# Reading a minibinder interface on an N-acetyltransferase

The starting design is a helical minibinder of 63 residues, set against 2,3,4,5-tetrahydropyridine-2,6-dicarboxylate N-acetyltransferase. All structures and binding effects described here are computed, and none has been measured.

Target sequence: MENKKDSIVICPGARVLGNVEFGSDVSIWFNAVVRGDIESITIGNNSNVQDNCVIHCSNDFPVVIKDNVSIGHGAIIHGCTLEDNVLIGMNATVLNGAHISKNSIVGAGAVVSEGKEFPEGSLILGVPAKVVKQLSQEQIKHIQENADNYRELAKQYVEE

Starting design: QSSEEELKEILLRMGLSEDEADEAIELIQYRLNPEEFERIVKEASELLEQGNEKEVFMLLFIQ

This is the structural model for those sequences.
């Protein structure tokens, strides 16, 4: 695993503290707060935490974010698990113990209740959030493309 | 034709069932005021005409 430290981008204003582990090609964007002071936070390869996001834990609820995850502006990820190739829409909230299965999308502004779990490849919308449909393969591919685009965009902010 | 009816046509063309489309419209309308909803539907229609289904999906559900 070559140059993991060199592949991590932390933009101005972001606060990363406590027990936080990063994979390769992770980006933490402007003013995001990633605070692993109660339980651990793990953020996997090629994942992005966009502007003004909050990542935090409760006791017994670490945050596990897997690979190719995009977390949209202003989202709150609290004590939950996001599997591979998940996209969290802007201003969505995912609460303690929730489990977002791989290849899923949580829509903008949705609130995922504590402990909820959904099938793989789900489009999850609303307050409280629920599955509206299964995503097509093309839509699942868009999640990966979004994560890849953010990896490329983050290169502009690599410190020298 | 209302913006709601126009959006339903868009969602059906994107592969949602009738019930899925009705539910999605309700949830989208919940988060947008009427003027924003009308603007978003017009933008989605234009993107769909251009063949930009990915951008329609992003606009409606992610942003």
């Amino acid at each position: 695993m070559e140059n993991k430290k060199d592949s991590i981008v932390i933009c101005p204003g972001a606060r990363v503290l406590g027990n936080v582990e990063f994979g390769s090609d992770v980006s933490i964007w402007f003013n995001a707060v990633v605070r692993g002071d109660i339980e651990s936070i793990t953020i996997g390869n090629n994942s992005n935490v966009q502007d003004n996001c909050v990542i935090h834990c409760s006791n017994d609820f670490p945050v596990v974010i897997k690979d190719n995850v995009s977390i949209g502006h202003g989202a709150i990820i609290h004590g939950c698990t996001l599997e591979d190739n998940v996209l969290i829409g802007m201003n969505a909230t995912v609460l303690n113990g929730a489990h977002i299965s791989k290849n899923s999308i949580v829509g903008a502004g949705a609130v995922v209740s504590e402990g909820k779990e959904f099938p793989e490849g789900s489009l999850i919308l609303g307050v409280p959030a629920k599955v509206v449909k299964q995503l097509s393969q093309e839509q699942i591919k868009h999640i990966q493309e979004n994560a890849d685009n953010y990896r490329e965009l983050a290169k502009q902010y690599v410190e020298e | 034709q209302s913006s709601e009816e126009e959006l339903k046509e868009i969602l059906l063309r994107m592969g949602l069932s009738e019930d899925e489309a009705d539910e999605a419209i309700e949830l989208i309308q919940y988060r947008l005021n009427p003027e924003e909803f009308e603007r978003i539907v017009k933008e989605a229609s234009e993107l769909l005409e251009q063949g930009n289904e990915k951008e329609v999906f992003m606009l409606l559900f992610i942003q």

The binder's helix 2 and the loop before it lie along target strand residues L125, K130, V132 and K133. Helix 4 covers a hydrophobic patch formed by target L87, I105, L123 and L125, and reaches H142 and E145 on a target helix.

Each variant is made from, and compared with, the best design so far, called the parent. Mutations are always in the binder, and residues numbered above 63 belong to the target.

## The hydrophobic patch and the neighboring strands

What does F57I do in helix 4? It is predicted to destabilize the complex severely. F57 rests against target I105, L123, L135 and Q139, whereas the isoleucine variant cannot be placed reliably. A shorter, branched side chain probably cannot cover the surface that the ring spans.

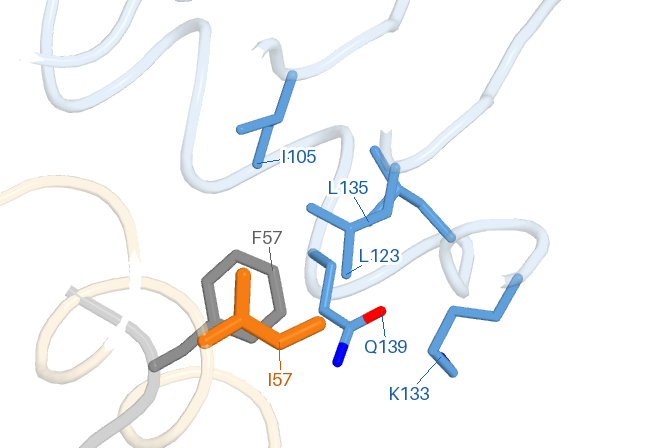
F57I near target I105, L123, L135 and Q139, with the old side chain in gray, the new one in orange and target residues in blue. The close-ups each come from a single predicted structure, whose polar contacts are dashed; the description keeps to bonds found in a majority of the models.

How does E23Y fare in helix 2? Predicted binding diminishes sharply. E23 forms a salt bridge with target K130 and touches V132, but with tyrosine no dependable binding arrangement emerges. The mutation removes a charge and adds a bulky ring, which may be hard to accommodate here.

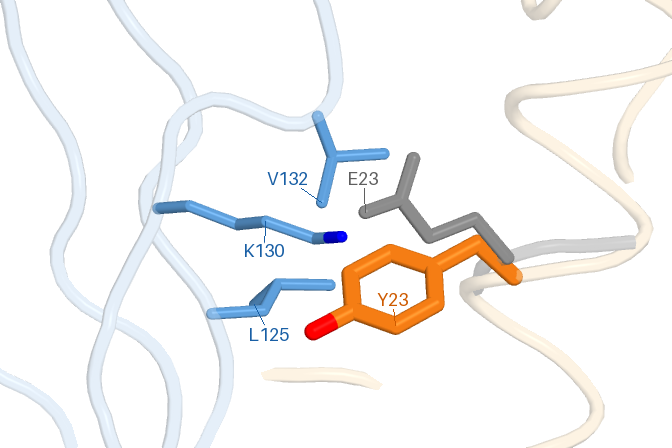
E23Y beside target L125, K130 and V132.

What about Y30Q, farther along helix 2? This mutation is predicted to boost binding greatly, and the variant becomes the parent. Y30 makes no lasting contact with the target, while glutamine hydrogen-bonds to the backbone of target V127. Its flexible amide seems well suited to the exposed backbone of this loop.

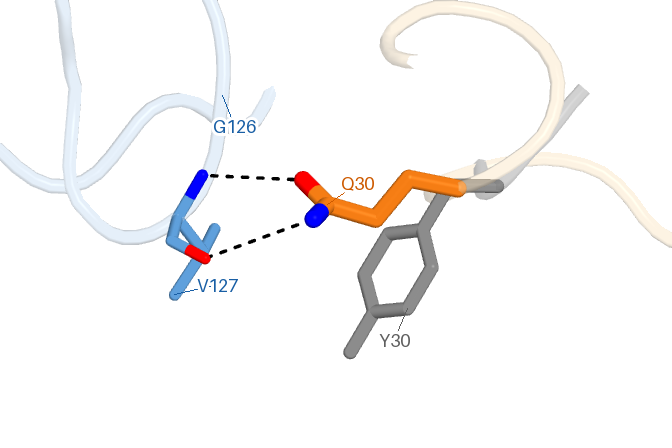
Y30Q with target G126 and V127.

What happens with A24L, in the middle of helix 2? The complex is predicted to be strongly destabilized. A24 only grazes target L125 and V132, and leucine leaves the binder's position uncertain. The light contact may reflect a tight space with room for little more than a methyl group.

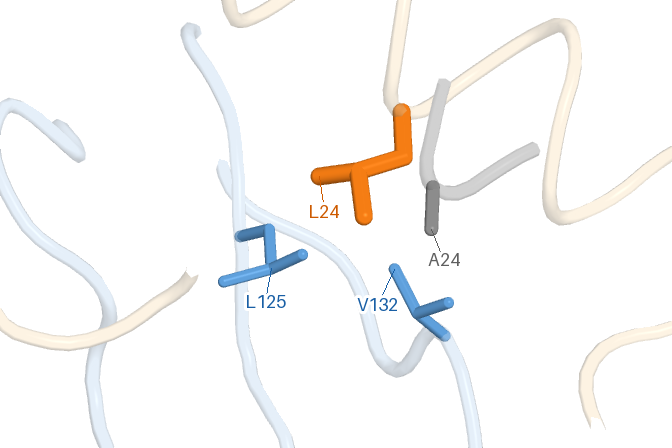
A24L facing target L125 and V132.

Does L16I, in the loop before helix 2, make a difference? It is predicted to diminish binding. Both isomers lean on target K133, so the contacts do not explain the loss. Branching closer to the backbone may suit this loop less well.

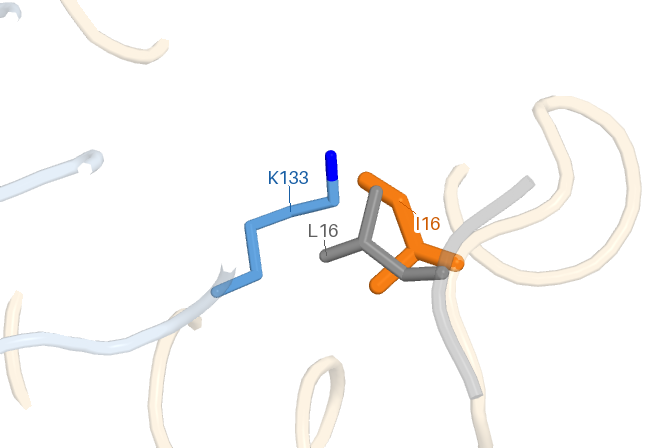
L16I next to target K133.

What follows when E23D shortens an acid on helix 2? Predicted binding is about the same, and the parent keeps E23. Aspartate preserves both the salt bridge with target K130 and the contact with V132. The flexible lysine can presumably meet an acid of either length.

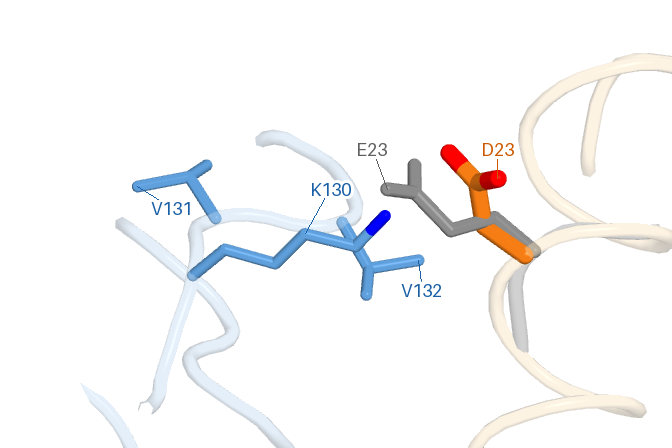
E23D alongside target K130, V131 and V132.

## Around the target's helix and loops

How does helix 4 take F57T+I62L? The pair is predicted to destabilize the complex greatly. In the parent, F57 contacts target I105, L123 and Q139, while I62 touches L87 and I105 and shares a backbone hydrogen bond with M90. The variant has no trustworthy placement. Given F57I, losing the ring is a plausible cause, though the effect of I62L cannot be separated.

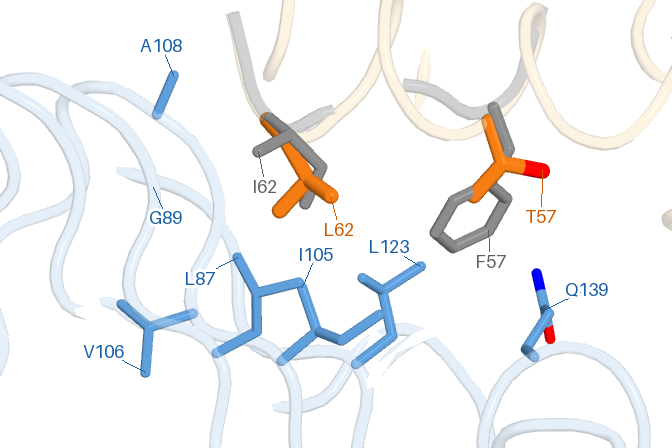
F57T+I62L among target L87, I105, L123 and Q139.

What is the effect of K54T, earlier in helix 4? Binding is predicted to diminish. K54 lies against target H142 and forms a salt bridge with E145. Threonine keeps only the H142 contact, and binder M58 now touches that histidine too. This extra packing apparently does not make up for the lost charge pair.

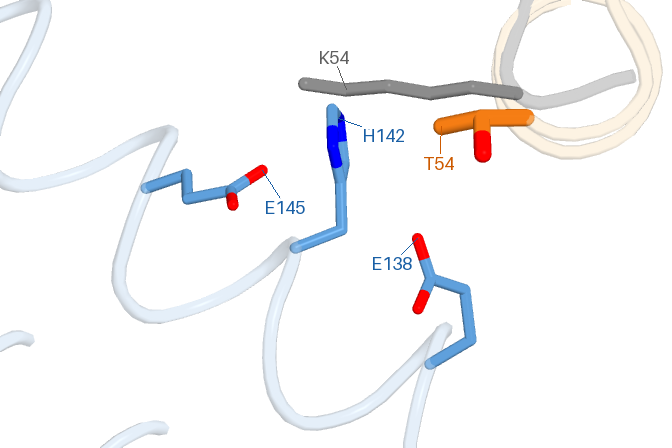
K54T near target E138, H142 and E145.

And R31I, late in helix 2? The prediction is a destabilized complex. Arginine rests on target A108, whereas isoleucine meets G109, and binder L27 gains a contact with target G126. These shifts offer no clear explanation, although the longer arginine may fit the target loop better.

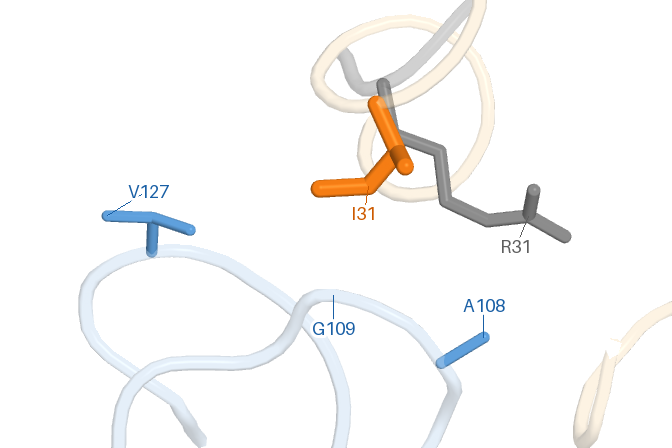
R31I with target A108, G109 and V127.

## Along the strand surface

What does L16F do in the binder's loop? It is predicted to stabilize the complex and is carried forward with Y30Q. Leucine touches only target K133, while phenylalanine also reaches L123, suggesting that the ring extends the hydrophobic interface. Elsewhere, binder E20 gains target V132 and F57 gains L135, although I62 loses I105.

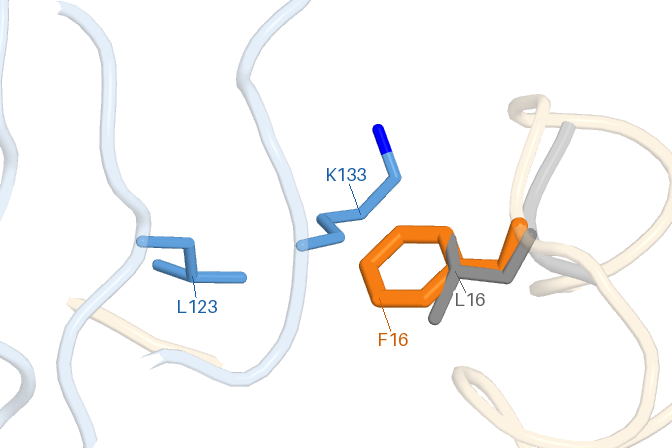
L16F beside target L123 and K133.

How do the helix 2 mutations E23L+L27A perform together? They are predicted to boost binding, and both join the parent. L23 keeps the contact with target V132 and A27 the one with L125, but both positions let go of K130, and the salt bridge disappears. The hydrogen bond from binder Q30 to target V127 shows up again, I62 regains I105, and F61 loses L123.

A nonpolar residue with a smaller neighbor one turn away may seat the helix better, but neither mutation can be credited alone. The result also suggests that lost charge is not the whole explanation for E23Y.

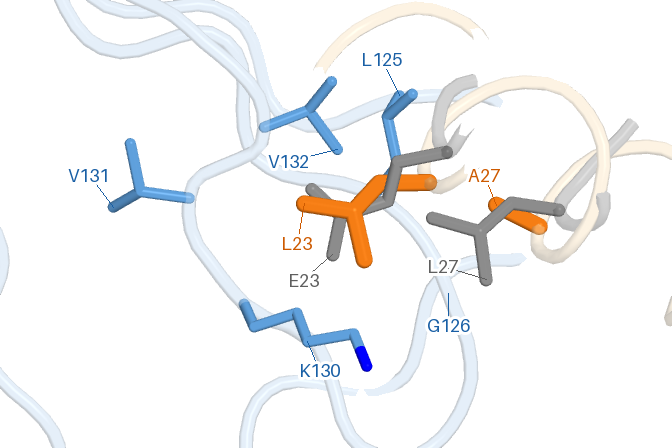
E23L+L27A opposite target L125, K130 and V132.

Does D19E, near the start of helix 2, matter? Predicted stability is essentially unchanged, so D19 stays. Neither acid keeps up a contact with the target, which probably explains why the extra length counts for little.

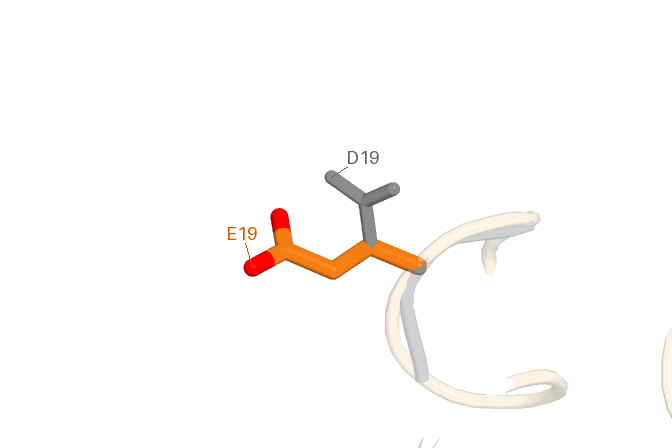
D19E, with no target residue close enough to be drawn.

What comes of E20Y+Q30L, toward opposite ends of helix 2? Binding is predicted to diminish steeply. In the parent, E20 touches target V132 and K133, and Q30 hydrogen-bonds to the V127 backbone. The variant yields no reliable model of the complex. Leucine's side chain cannot make that bond, and tyrosine may crowd the strand, so either mutation or both could be responsible.

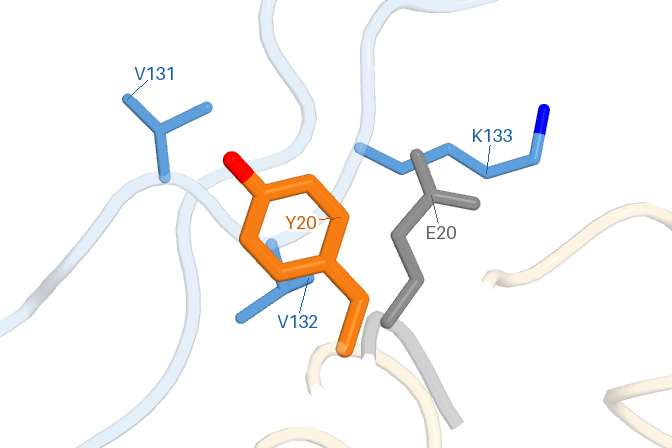
E20Y near target V131, V132 and K133.

What if F16D+A27E puts acids in the loop and helix 2? The predicted result is a large destabilization. D16 trades the ring's packing against target L123 and K133 for a salt bridge with K133. E27 keeps the L125 contact and forms a salt bridge with K130. Meanwhile, binder E20 loses target V132, and Q30 loses its hydrogen bond. Charge pairs compete with water, and these seem unable to repay what is lost.

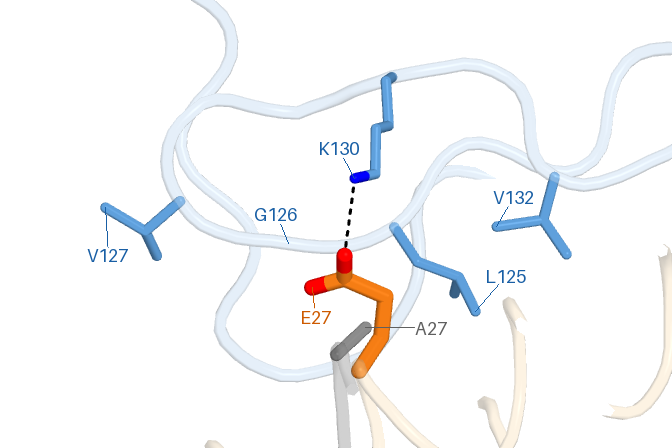
A27E with target L125, V127, K130 and V132.

## Across the center and rim of the interface

How does Q30I+K54L, spanning helices 2 and 4, turn out? It is predicted to diminish binding. I30 merely brushes target V127, with no hydrogen bond, and L54 stays against H142 without the salt bridge to E145. Binder E20 gains a salt bridge with target K133, and M58 meets H142, but the lost polar interactions probably outweigh these additions.

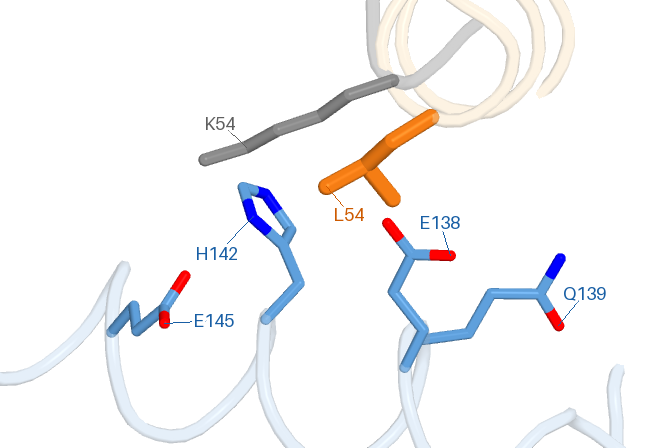
K54L beside target E138, Q139, H142 and E145.

What does G15S change in the loop before helix 2? Predicted binding holds roughly level, and the parent retains glycine. Both residues only skim target K133, so the small added side chain appears to be tolerated without contributing much.

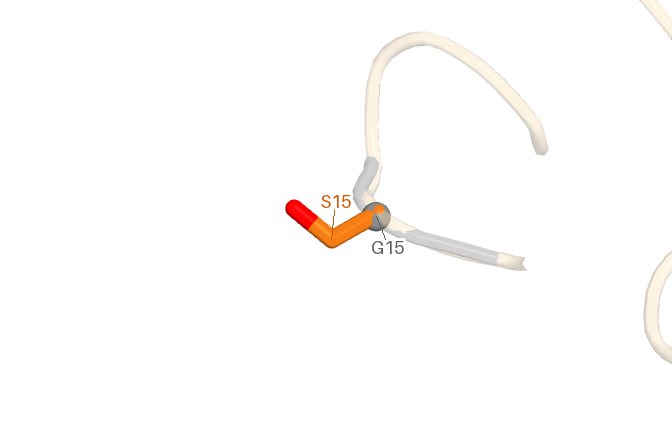
G15S, with no target residue near enough to appear.

How does F61W fare near the end of helix 4? It is predicted to destabilize the complex. Tryptophan keeps phenylalanine's backbone hydrogen bond to target A108 and its contact with L125, and adds L123. The contacts alone do not account for the loss, though the larger ring may fit with some strain.

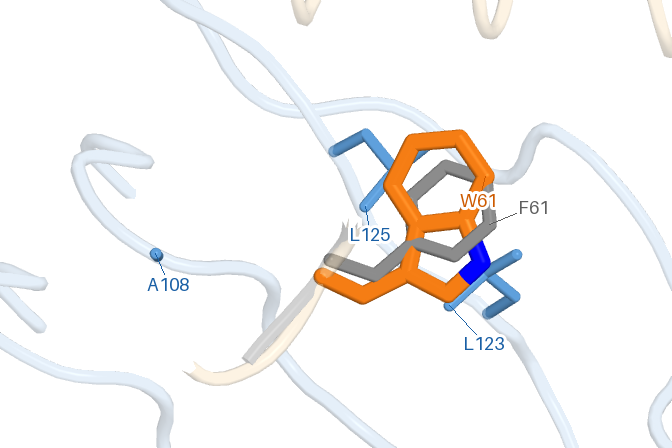
F61W against target A108, L123 and L125.

What happens when E20Q removes a charge from helix 2? The complex is predicted to be about as stable as before, so E20 remains. Glutamine lies against target V132 and K133 just as glutamate does, while binder F16 gains V132 and L23 gains K130. Shape may matter more than charge at this position.

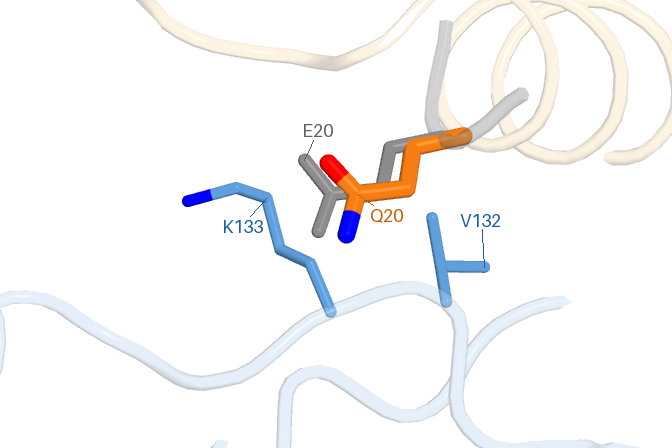
E20Q next to target V132 and K133.

And what if G15D adds a charge to the binder's loop? Predicted binding hardly moves, and the mutation is not kept. Glycine's faint contact with target K133 becomes a hydrogen bond involving the backbone, and binder E20 gains a salt bridge with the same lysine. These interactions may be too exposed to water to offer a net benefit.

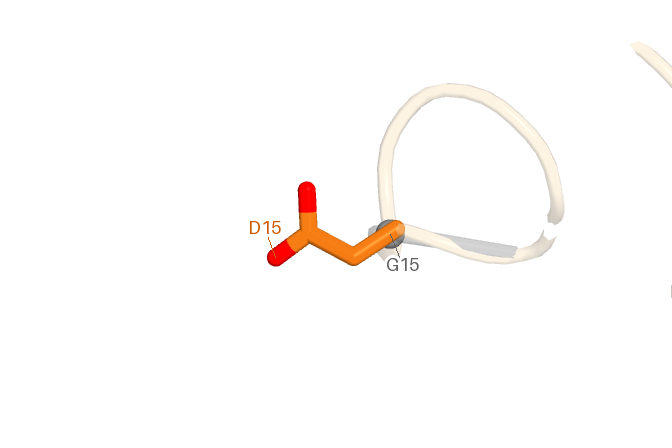
G15D, with no target residue within drawing range.

## The whole interface

The best design carries L16F+E23L+L27A+Y30Q and is predicted to form a far more stable complex than the starting design, with a confidently modelled interface.

Final design: QSSEEELKEILLRMGFSEDEADLAIEAIQQRLNPEEFERIVKEASELLEQGNEKEVFMLLFIQ

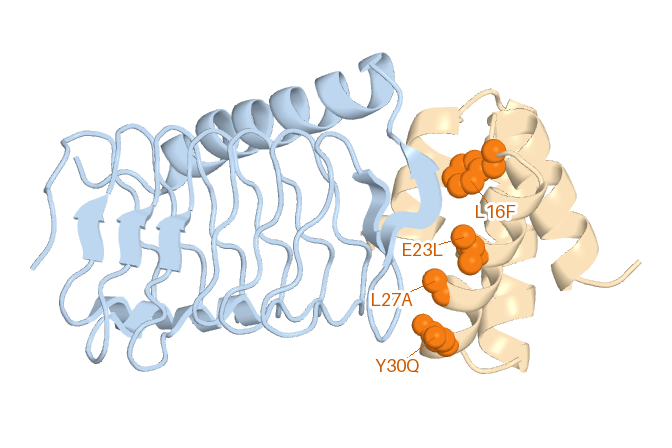
The whole final complex, with the target in pale blue, the binder in pale orange and side chains that differ from the start as orange spheres.

The predictions favor phenylalanine at binder positions 16, 57 and 61, covering the hydrophobic surface around target I105, L123 and L125. I62 extends that cover to target L87, and the backbones of F61 and I62 hydrogen-bond to target A108 and M90. Along the strands, the favored helix 2 face is nonpolar and compact, combining L23 with alanines at 24 and 27.

The favored polar residues have specific partners: Q30 for the backbone of target V127, K54 for E145, and the long R31 side chain for A108. Positions 15 and 19 tolerate the modest changes tried, and position 20 accepts glutamate or glutamine.

The predictions argue against replacing the ring at 57 with a smaller branched residue, and against isoleucine at 16 or 31, tyrosine at 23, leucine at 24 and tryptophan at 61. They also disfavor giving up the polar interactions at 30 and 54, or trading hydrophobic packing for salt bridges to the target's lysines.